# A minibinder against a phage tail protein

Target, a phage tail protein or one domain of it: MATDIFSSVGTTVSVSATAPATYDASGFAALTWTQCAEISDLPSFGTEAALATHTPLKTGVVAKRRGSLNYGSVGLTMAYSDVDAGAAILRTAGDAAAGVNSFISFRVTLKNGDIQYFQGQVMSFKTTVGNADGITMIECAVELDGSIVKVG

Starting binder, 94 residues: HHDDEERRRRFRRNAPAIVAAALAAAGPLFAARGLDDLRDAFRDFLRDMLEDLDEYEDEREAVRLIYRFLRRRLGEEVQFEMMREVQRRWRRAQ

Predicted structure:
Amino acid sequence: MATDIFSSVGTTVSVSATAPATYDASGFAALTWTQCAEISDLPSFGTEAALATHTPLKTGVVAKRRGSLNYGSVGLTMAYSDVDAGAAILRTAGDAAAGVNSFISFRVTLKNGDIQYFQGQVMSFKTTVGNADGITMIECAVELDGSIVKVG
Amino acid sequence: HHDDEERRRRFRRNAPAIVAAALAAAGPLFAARGLDDLRDAFRDFLRDMLEDLDEYEDEREAVRLIYRFLRRRLGEEVQFEMMREVQRRWRRAQ
């Protein structure tokens, strides 16, 4: 069984392939949420959301994105798991052919229990094999496509 | 290499349906708001996209730029409304 691997005080991430009926807390809360159980690296949302164009330099070869606007981005790093249903949703959305299906709803539950909701476009879903440890990792890049809705 | 060629072929196959869904979703919005000039500009943008698909990486980028076109001119709440309608129409056309 996949578990919330972030400690009892850690941040969790859940996703939904369905867009909310209204872009507010009640619309997002009504969605069916699937947790991404194997997330190992998650940037702090409290401060990172304010730095909408800040991309980690290690993953941020500054590729000019098509189009003129960046509303912010989130990099998700997770261990590969073929039973992580949340990761499967992101993998499908990250396929270049996904088109309109590349947009995913996100629910981030912060360490203090506050919730942040947003829509984002999955820009990539890349499998990387670690060097010394040999652990297969997934790097999933998400471009924010709307305001963050905060609860709490 | 081969993955790039396959991606471009797939994109050329899918782009007309994406554009059709975007036009169908945006039409009622433009009509309700009396935005004929914006409708014409949007139609021209989409036509140019289809005529020059090599300028775009894939379906993801095309859709993002379509939504950005709408957001810049109509605001993010309207862009989100359009996203739901484009998704609905595109999924139906599959």

The site combined a helical stretch of the target around Ala96, Ala97 and Val100, a strand surface bearing Phe103, Gln119 and Gln121, and loops carrying Ala19, Pro20, Tyr23 and Asp145. The binder met it mainly with helices 3 and 4. All structures and binding effects described here were computed, and none was measured.

Each step mutated the incumbent, meaning the best design so far, and was compared with it.

## The binder's scaffold and the rim of the site

Step 1 changed Leu29 to Ile in binder helix 1 and was predicted to be tolerated, ranking about level with the starting design. Neither side chain held a lasting contact with the target, so exchanging these similar hydrophobic residues probably mattered little, although binder Arg84 lost touch with target Ala19. The incumbent stayed.

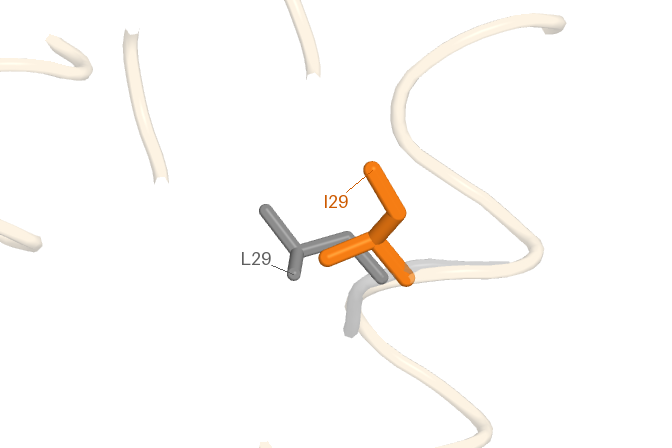
Leu29 to Ile, with the old side chain gray and the new one orange; target residues, blue in these close-ups, are too distant to appear. Only one of the repeated predictions is pictured each time, with dashes for its possible hydrogen bonds; the text goes by what most predictions agree on, which may be fewer bonds.

In step 2, Glu76 to Asp in helix 4 ranked worse and was dropped. The glutamate had only grazed target Gly146 and Ser147, yet with the shorter acid the binder could not be placed reliably. Such faint contacts hardly explained the result.

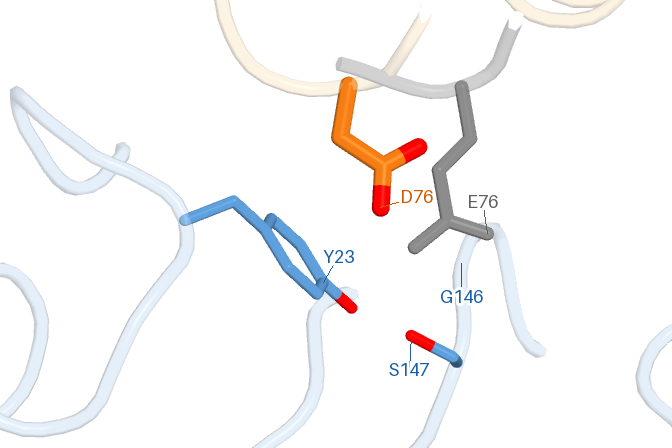
Glu76 to Asp, near target Tyr23, Gly146 and Ser147.

Asp58 to His, step 3, was predicted to be harmful and was not kept. The aspartate, in the loop before helix 3, had rested against target Ala96, and the variant's binding mode was uncertain. A bulkier, mostly neutral ring may have suited this turn less well than a small acid.

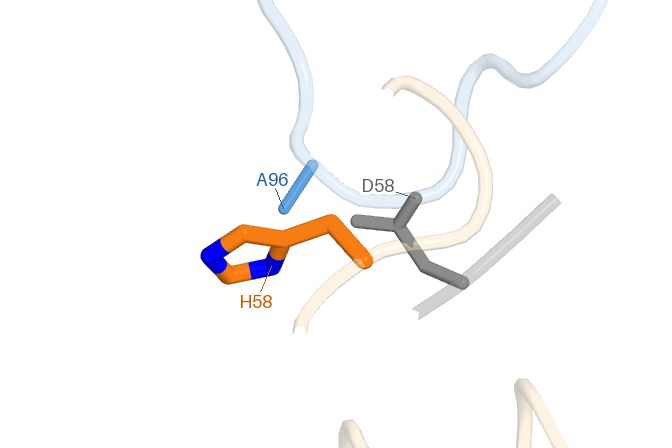
Asp58 to His, beside target Ala96.

Step 4 combined Phe69 to Tyr with Leu74 to Val, both in helix 3, and was expected to enhance affinity. Neither position engaged the target consistently before or after, but binder Arg60 gained side-chain packing against target Gln121. The benefit may have come indirectly, through how the helix sat, and could not be assigned to either mutation. Both entered the incumbent.

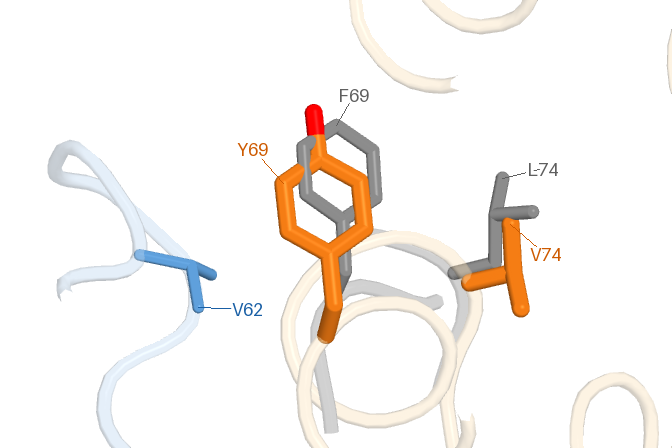
Phe69 to Tyr and Leu74 to Val, with target Val62.

Phe45 to Arg in helix 2, step 5, was predicted to be severely damaging and was discarded. The phenylalanine had no persistent target contact, yet the variant had no dependable docking arrangement. Replacing an aromatic ring with a charge may have disturbed the binder's own hydrophobic core.

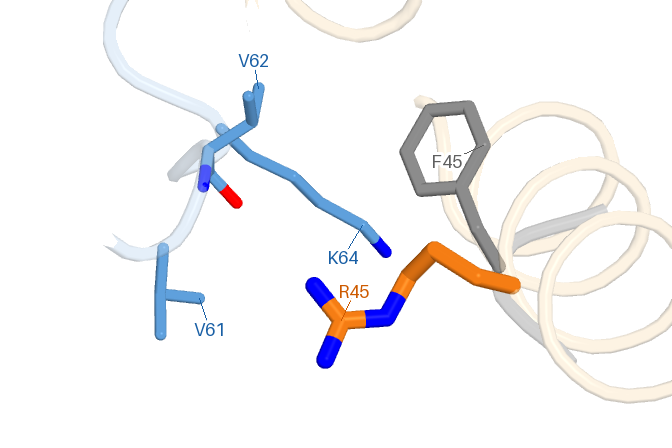
Phe45 to Arg, overlaid on the incumbent's pose near target Val61, Val62 and Lys64.

## Helices 3 and 4 across the target's face

Step 6, Phe80 to Arg in helix 4, ranked far worse and was rejected. The phenylalanine had nestled among target Ala19, Pro20, Tyr23 and Gln119, whereas the arginine variant could not be positioned with confidence. This largely nonpolar pocket probably suited a flat ring much better than a flexible, charged chain.

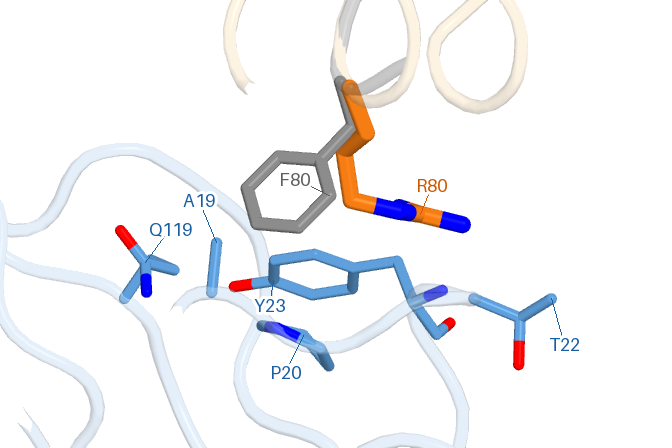
Phe80 to Arg, overlaid on the incumbent's pose among target Ala19, Pro20, Tyr23 and Gln119.

Step 7 paired Glu59 to Leu with Val63 to Ile in helix 3 and was expected to reduce affinity sharply. Glu59 had lain against target Ala97, and Val63 against Gly99, Val100 and Phe103. No trustworthy complex emerged, and the pair was set aside. Crowding at position 63 was plausible, but could not be separated from losing the acid at 59.

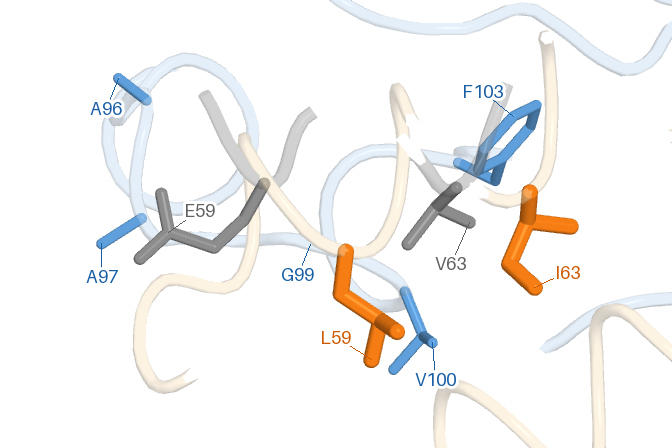
Glu59 to Leu and Val63 to Ile, overlaid on the incumbent's pose by target Ala97, Gly99, Val100 and Phe103.

Met83 to Lys in helix 4, step 8, was predicted to be advantageous. In the incumbent, the methionine had touched only target Phe103. Lysine preserved that contact while adding a hydrogen bond to Gln119 and a salt bridge with Asp145, probably because its hydrocarbon stem could cover the ring as its charged tip reached the polar groups.

The binder also shifted. Its Arg7 met target Ala96 and its Val86 met Val100, while Arg71 and Gln87 gave up hydrogen bonds to the backbones of target Asp145 and Val100, respectively. Lys83 was carried forward.

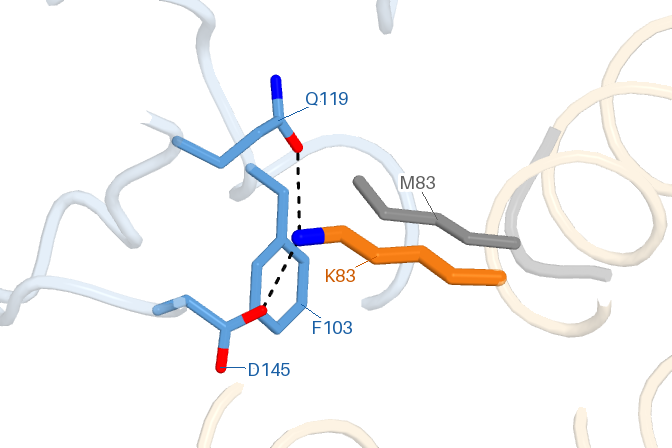
Met83 to Lys, with target Phe103, Gln119 and Asp145.

Step 9 revisited Glu76 to Asp, which this time ranked better and joined the incumbent. By now the glutamate lay against target Tyr71 and hydrogen-bonded to the side chain and backbone of Ser147; aspartate retained none of this. Elsewhere, binder Arg60 gained a backbone-to-backbone hydrogen bond with target Ala96, and Arg7 left that residue. Releasing one edge may have let the other settle. The contrast with step 2 suggested that the effect depended on the intervening mutations and the shifted pose.

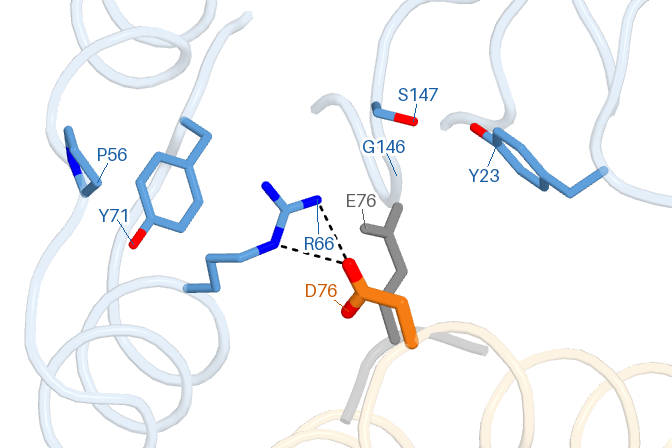
Glu76 to Asp, with target Tyr71, Gly146 and Ser147 among the surrounding residues.

## The edges at target Ala97 and Gly67

In step 10, Glu59 to Phe together with Arg72 to Met was predicted to be very harmful. These helix 3 residues had contacted target Ala97 and Gly67, respectively, and the variant lacked a credible placement. Both mutations traded a charge for a hydrophobic group at the rim, where solvent exposure may favor polar residues. Their shares of the loss were unknown, and neither was retained.

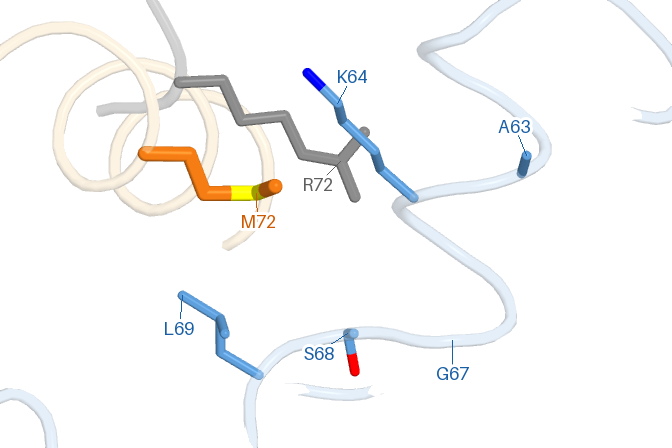
Arg72 to Met, near target Gly67, Ser68 and Leu69.

Glu59 to Ala alone, step 11, ranked worse and left the incumbent in place. Alanine still touched target Ala97. Binder Arg10 even gained a salt bridge with target Asp95, and Arg64 a hydrogen bond to Gln121, but the backbone bond between Arg60 and target Ala96 disappeared. The glutamate may have helped align the start of helix 3, where acidic residues are generally favorable.

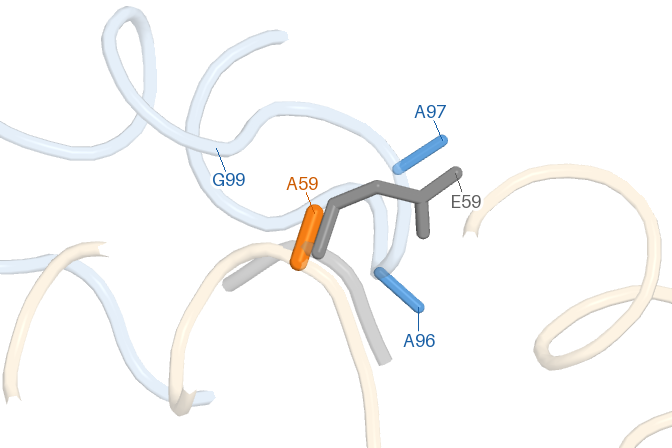
Glu59 to Ala, beside target Ala96, Ala97 and Gly99.

Step 12 made Arg10 to Lys in helix 1 and Asp58 to Glu in the loop, and a large reduction in affinity was expected. Lysine lost the arginine's contact with target Ala97, while glutamate stayed against Ala96. Binder Glu59 picked up target Gly99, but Arg60 lost both its backbone bond to Ala96 and its packing against Gln121. With the charges unchanged, side-chain shape seemed to matter, though neither mutation was isolated. The pair was dropped.

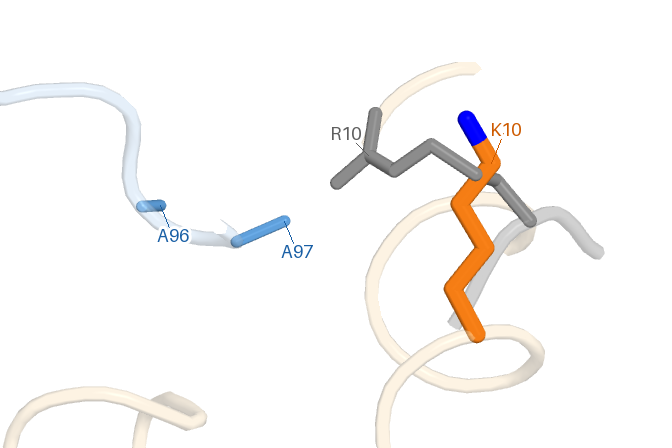
Arg10 to Lys, near target Ala96 and Ala97.

## The Pro20 pocket and the polar contacts

Phe80 to Trp, step 13, was predicted to be strongly damaging and was not adopted. Tryptophan kept the contacts with target Ala19, Pro20, Tyr23 and Gln119 and added a hydrogen bond to the Pro20 backbone. However, the binder moved, and its Val86 came away from target Val100. The larger ring probably fitted only at the expense of the wider interface.

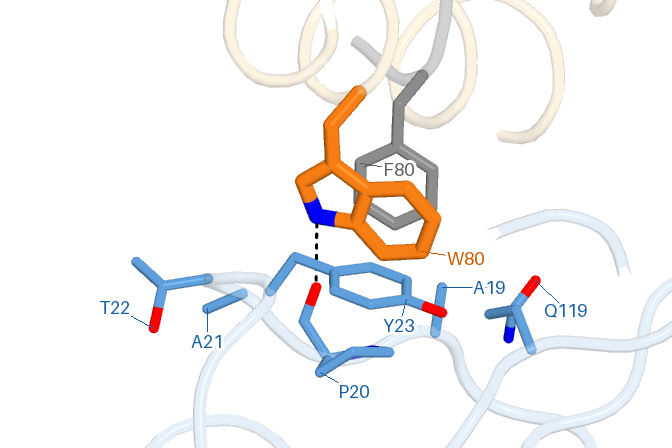
Phe80 to Trp, among target Ala19, Pro20, Tyr23 and Gln119.

Step 14, Val63 to Met with Phe80 to Trp, also ranked far worse and was discarded. Both mutations enlarged side chains that had sat against the target, one by Val100 and Phe103 and the other by Pro20, and the docking became unreliable. Since tryptophan alone had already fared badly, the methionine's effect remained unclear.

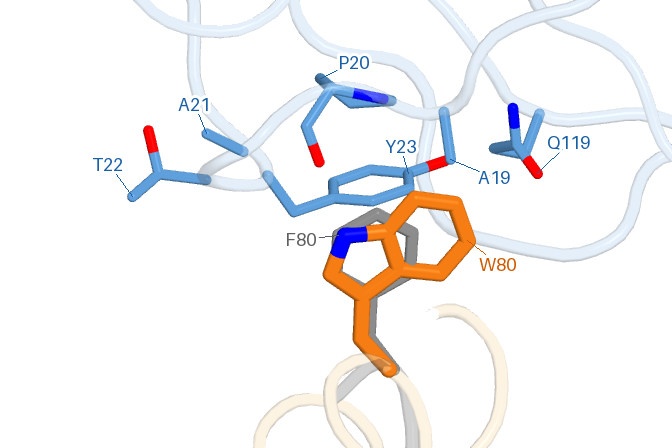
Phe80 to Trp, overlaid on the incumbent's pose by target Ala19, Pro20, Tyr23 and Gln119.

For step 15, Arg68 to Gly in helix 3, the prediction was reduced affinity, so the arginine stayed. It had leaned on target Gly67, and glycine made no lasting contact in its place. Glycine's flexibility may also have weakened a helix that supplied much of the interface.

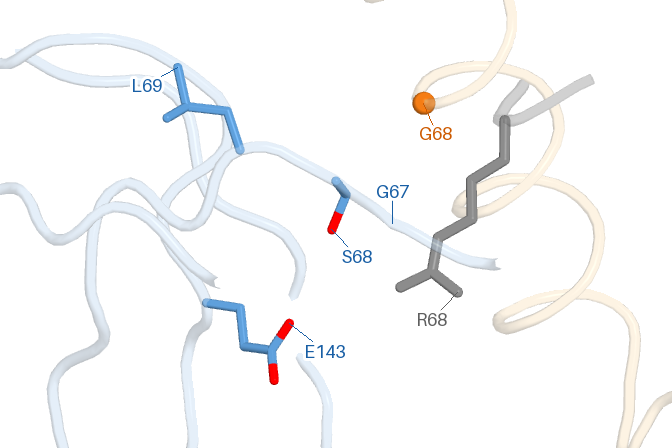
Arg68 to Gly, near target Gly67, Ser68, Leu69 and Glu143.

Lys83 to His, step 16, was predicted to be highly harmful and was rejected. Histidine still touched target Phe103 but lost the hydrogen bond to Gln119 and the salt bridge with Asp145. New hydrogen bonds from binder Arg60 and Gln87 to the backbones of target Asp95 and Val100 did not compensate. Like methionine, histidine probably lacked the long reach to a firm positive charge that suited this spot.

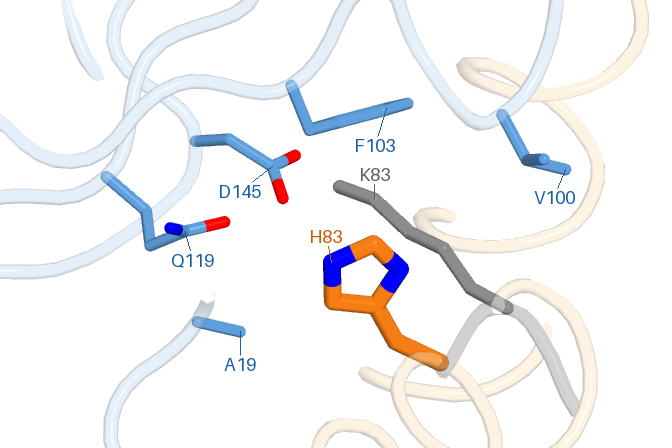
Lys83 to His, with target Phe103, Gln119 and Asp145.

Step 17 introduced Arg60 to Glu and Arg72 to Leu in helix 3 and ranked far worse, leaving the incumbent unchanged. Arg60 had hydrogen-bonded through its side chain to the backbones of target Gly94 and Met123, and through its own backbone to Ala96 and Gln121, while also lying against Ser102. Arg72 had touched Gly67. The variant's position was unresolved. Glutamate cannot donate hydrogen bonds as arginine's side chain does, making it a likely cause, but it was not tested alone.

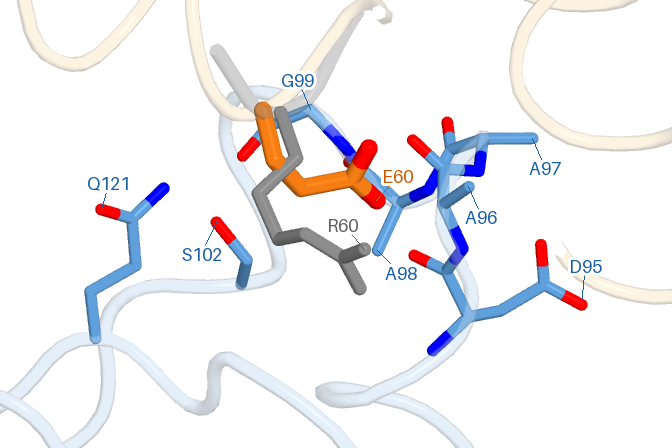
Arg60 to Glu, overlaid on the incumbent's pose near target Asp95, Ala96, Ser102 and Gln121.

## The interface as a whole

The best design was the incumbent from step 9, carrying Phe69 to Tyr, Leu74 to Val, Glu76 to Asp and Met83 to Lys. It ranked far better than the start, and its interface was predicted with confidence.

Final binder: HHDDEERRRRFRRNAPAIVAAALAAAGPLFAARGLDDLRDAFRDFLRDMLEDLDEYEDEREAVRLIYRYLRRRVGDEVQFEMKREVQRRWRRAQ

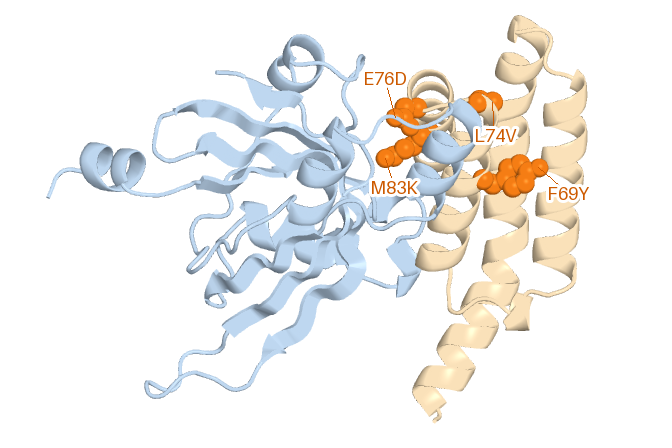
The final complex, with the target pale blue, the binder pale orange and side chains that differ from the start as orange spheres.

The predictions favored phenylalanine at binder position 80, in the pocket by target Pro20 and Tyr23, and lysine at 83, spanning target Phe103, Gln119 and Asp145. They also supported keeping Arg60 against the backbone of target Gly94 and Met123, and a compact Val63 by target Val100 and Phe103, although those positions were changed only in pairs.

Around these, binder Tyr67 covered target Phe103, while Val86, Gln87 and Trp90 surrounded Val100. Binder Arg64 and Arg71 formed salt bridges with target Glu143 and Asp145. None of these residues was varied. At the rim, the predictions favored Asp58, Glu59 and Arg68, with Asp76 preferred only in the later background.

The changes to avoid, by these predictions, were extra bulk or charge at 80, loss of the long positive side chain at 83, removal of the acid at 59, glycine at 68 and a charge in place of Phe45. New contacts did not ensure a better rank, and the favored designs appeared to be those that kept helices 3 and 4 seated together across the site.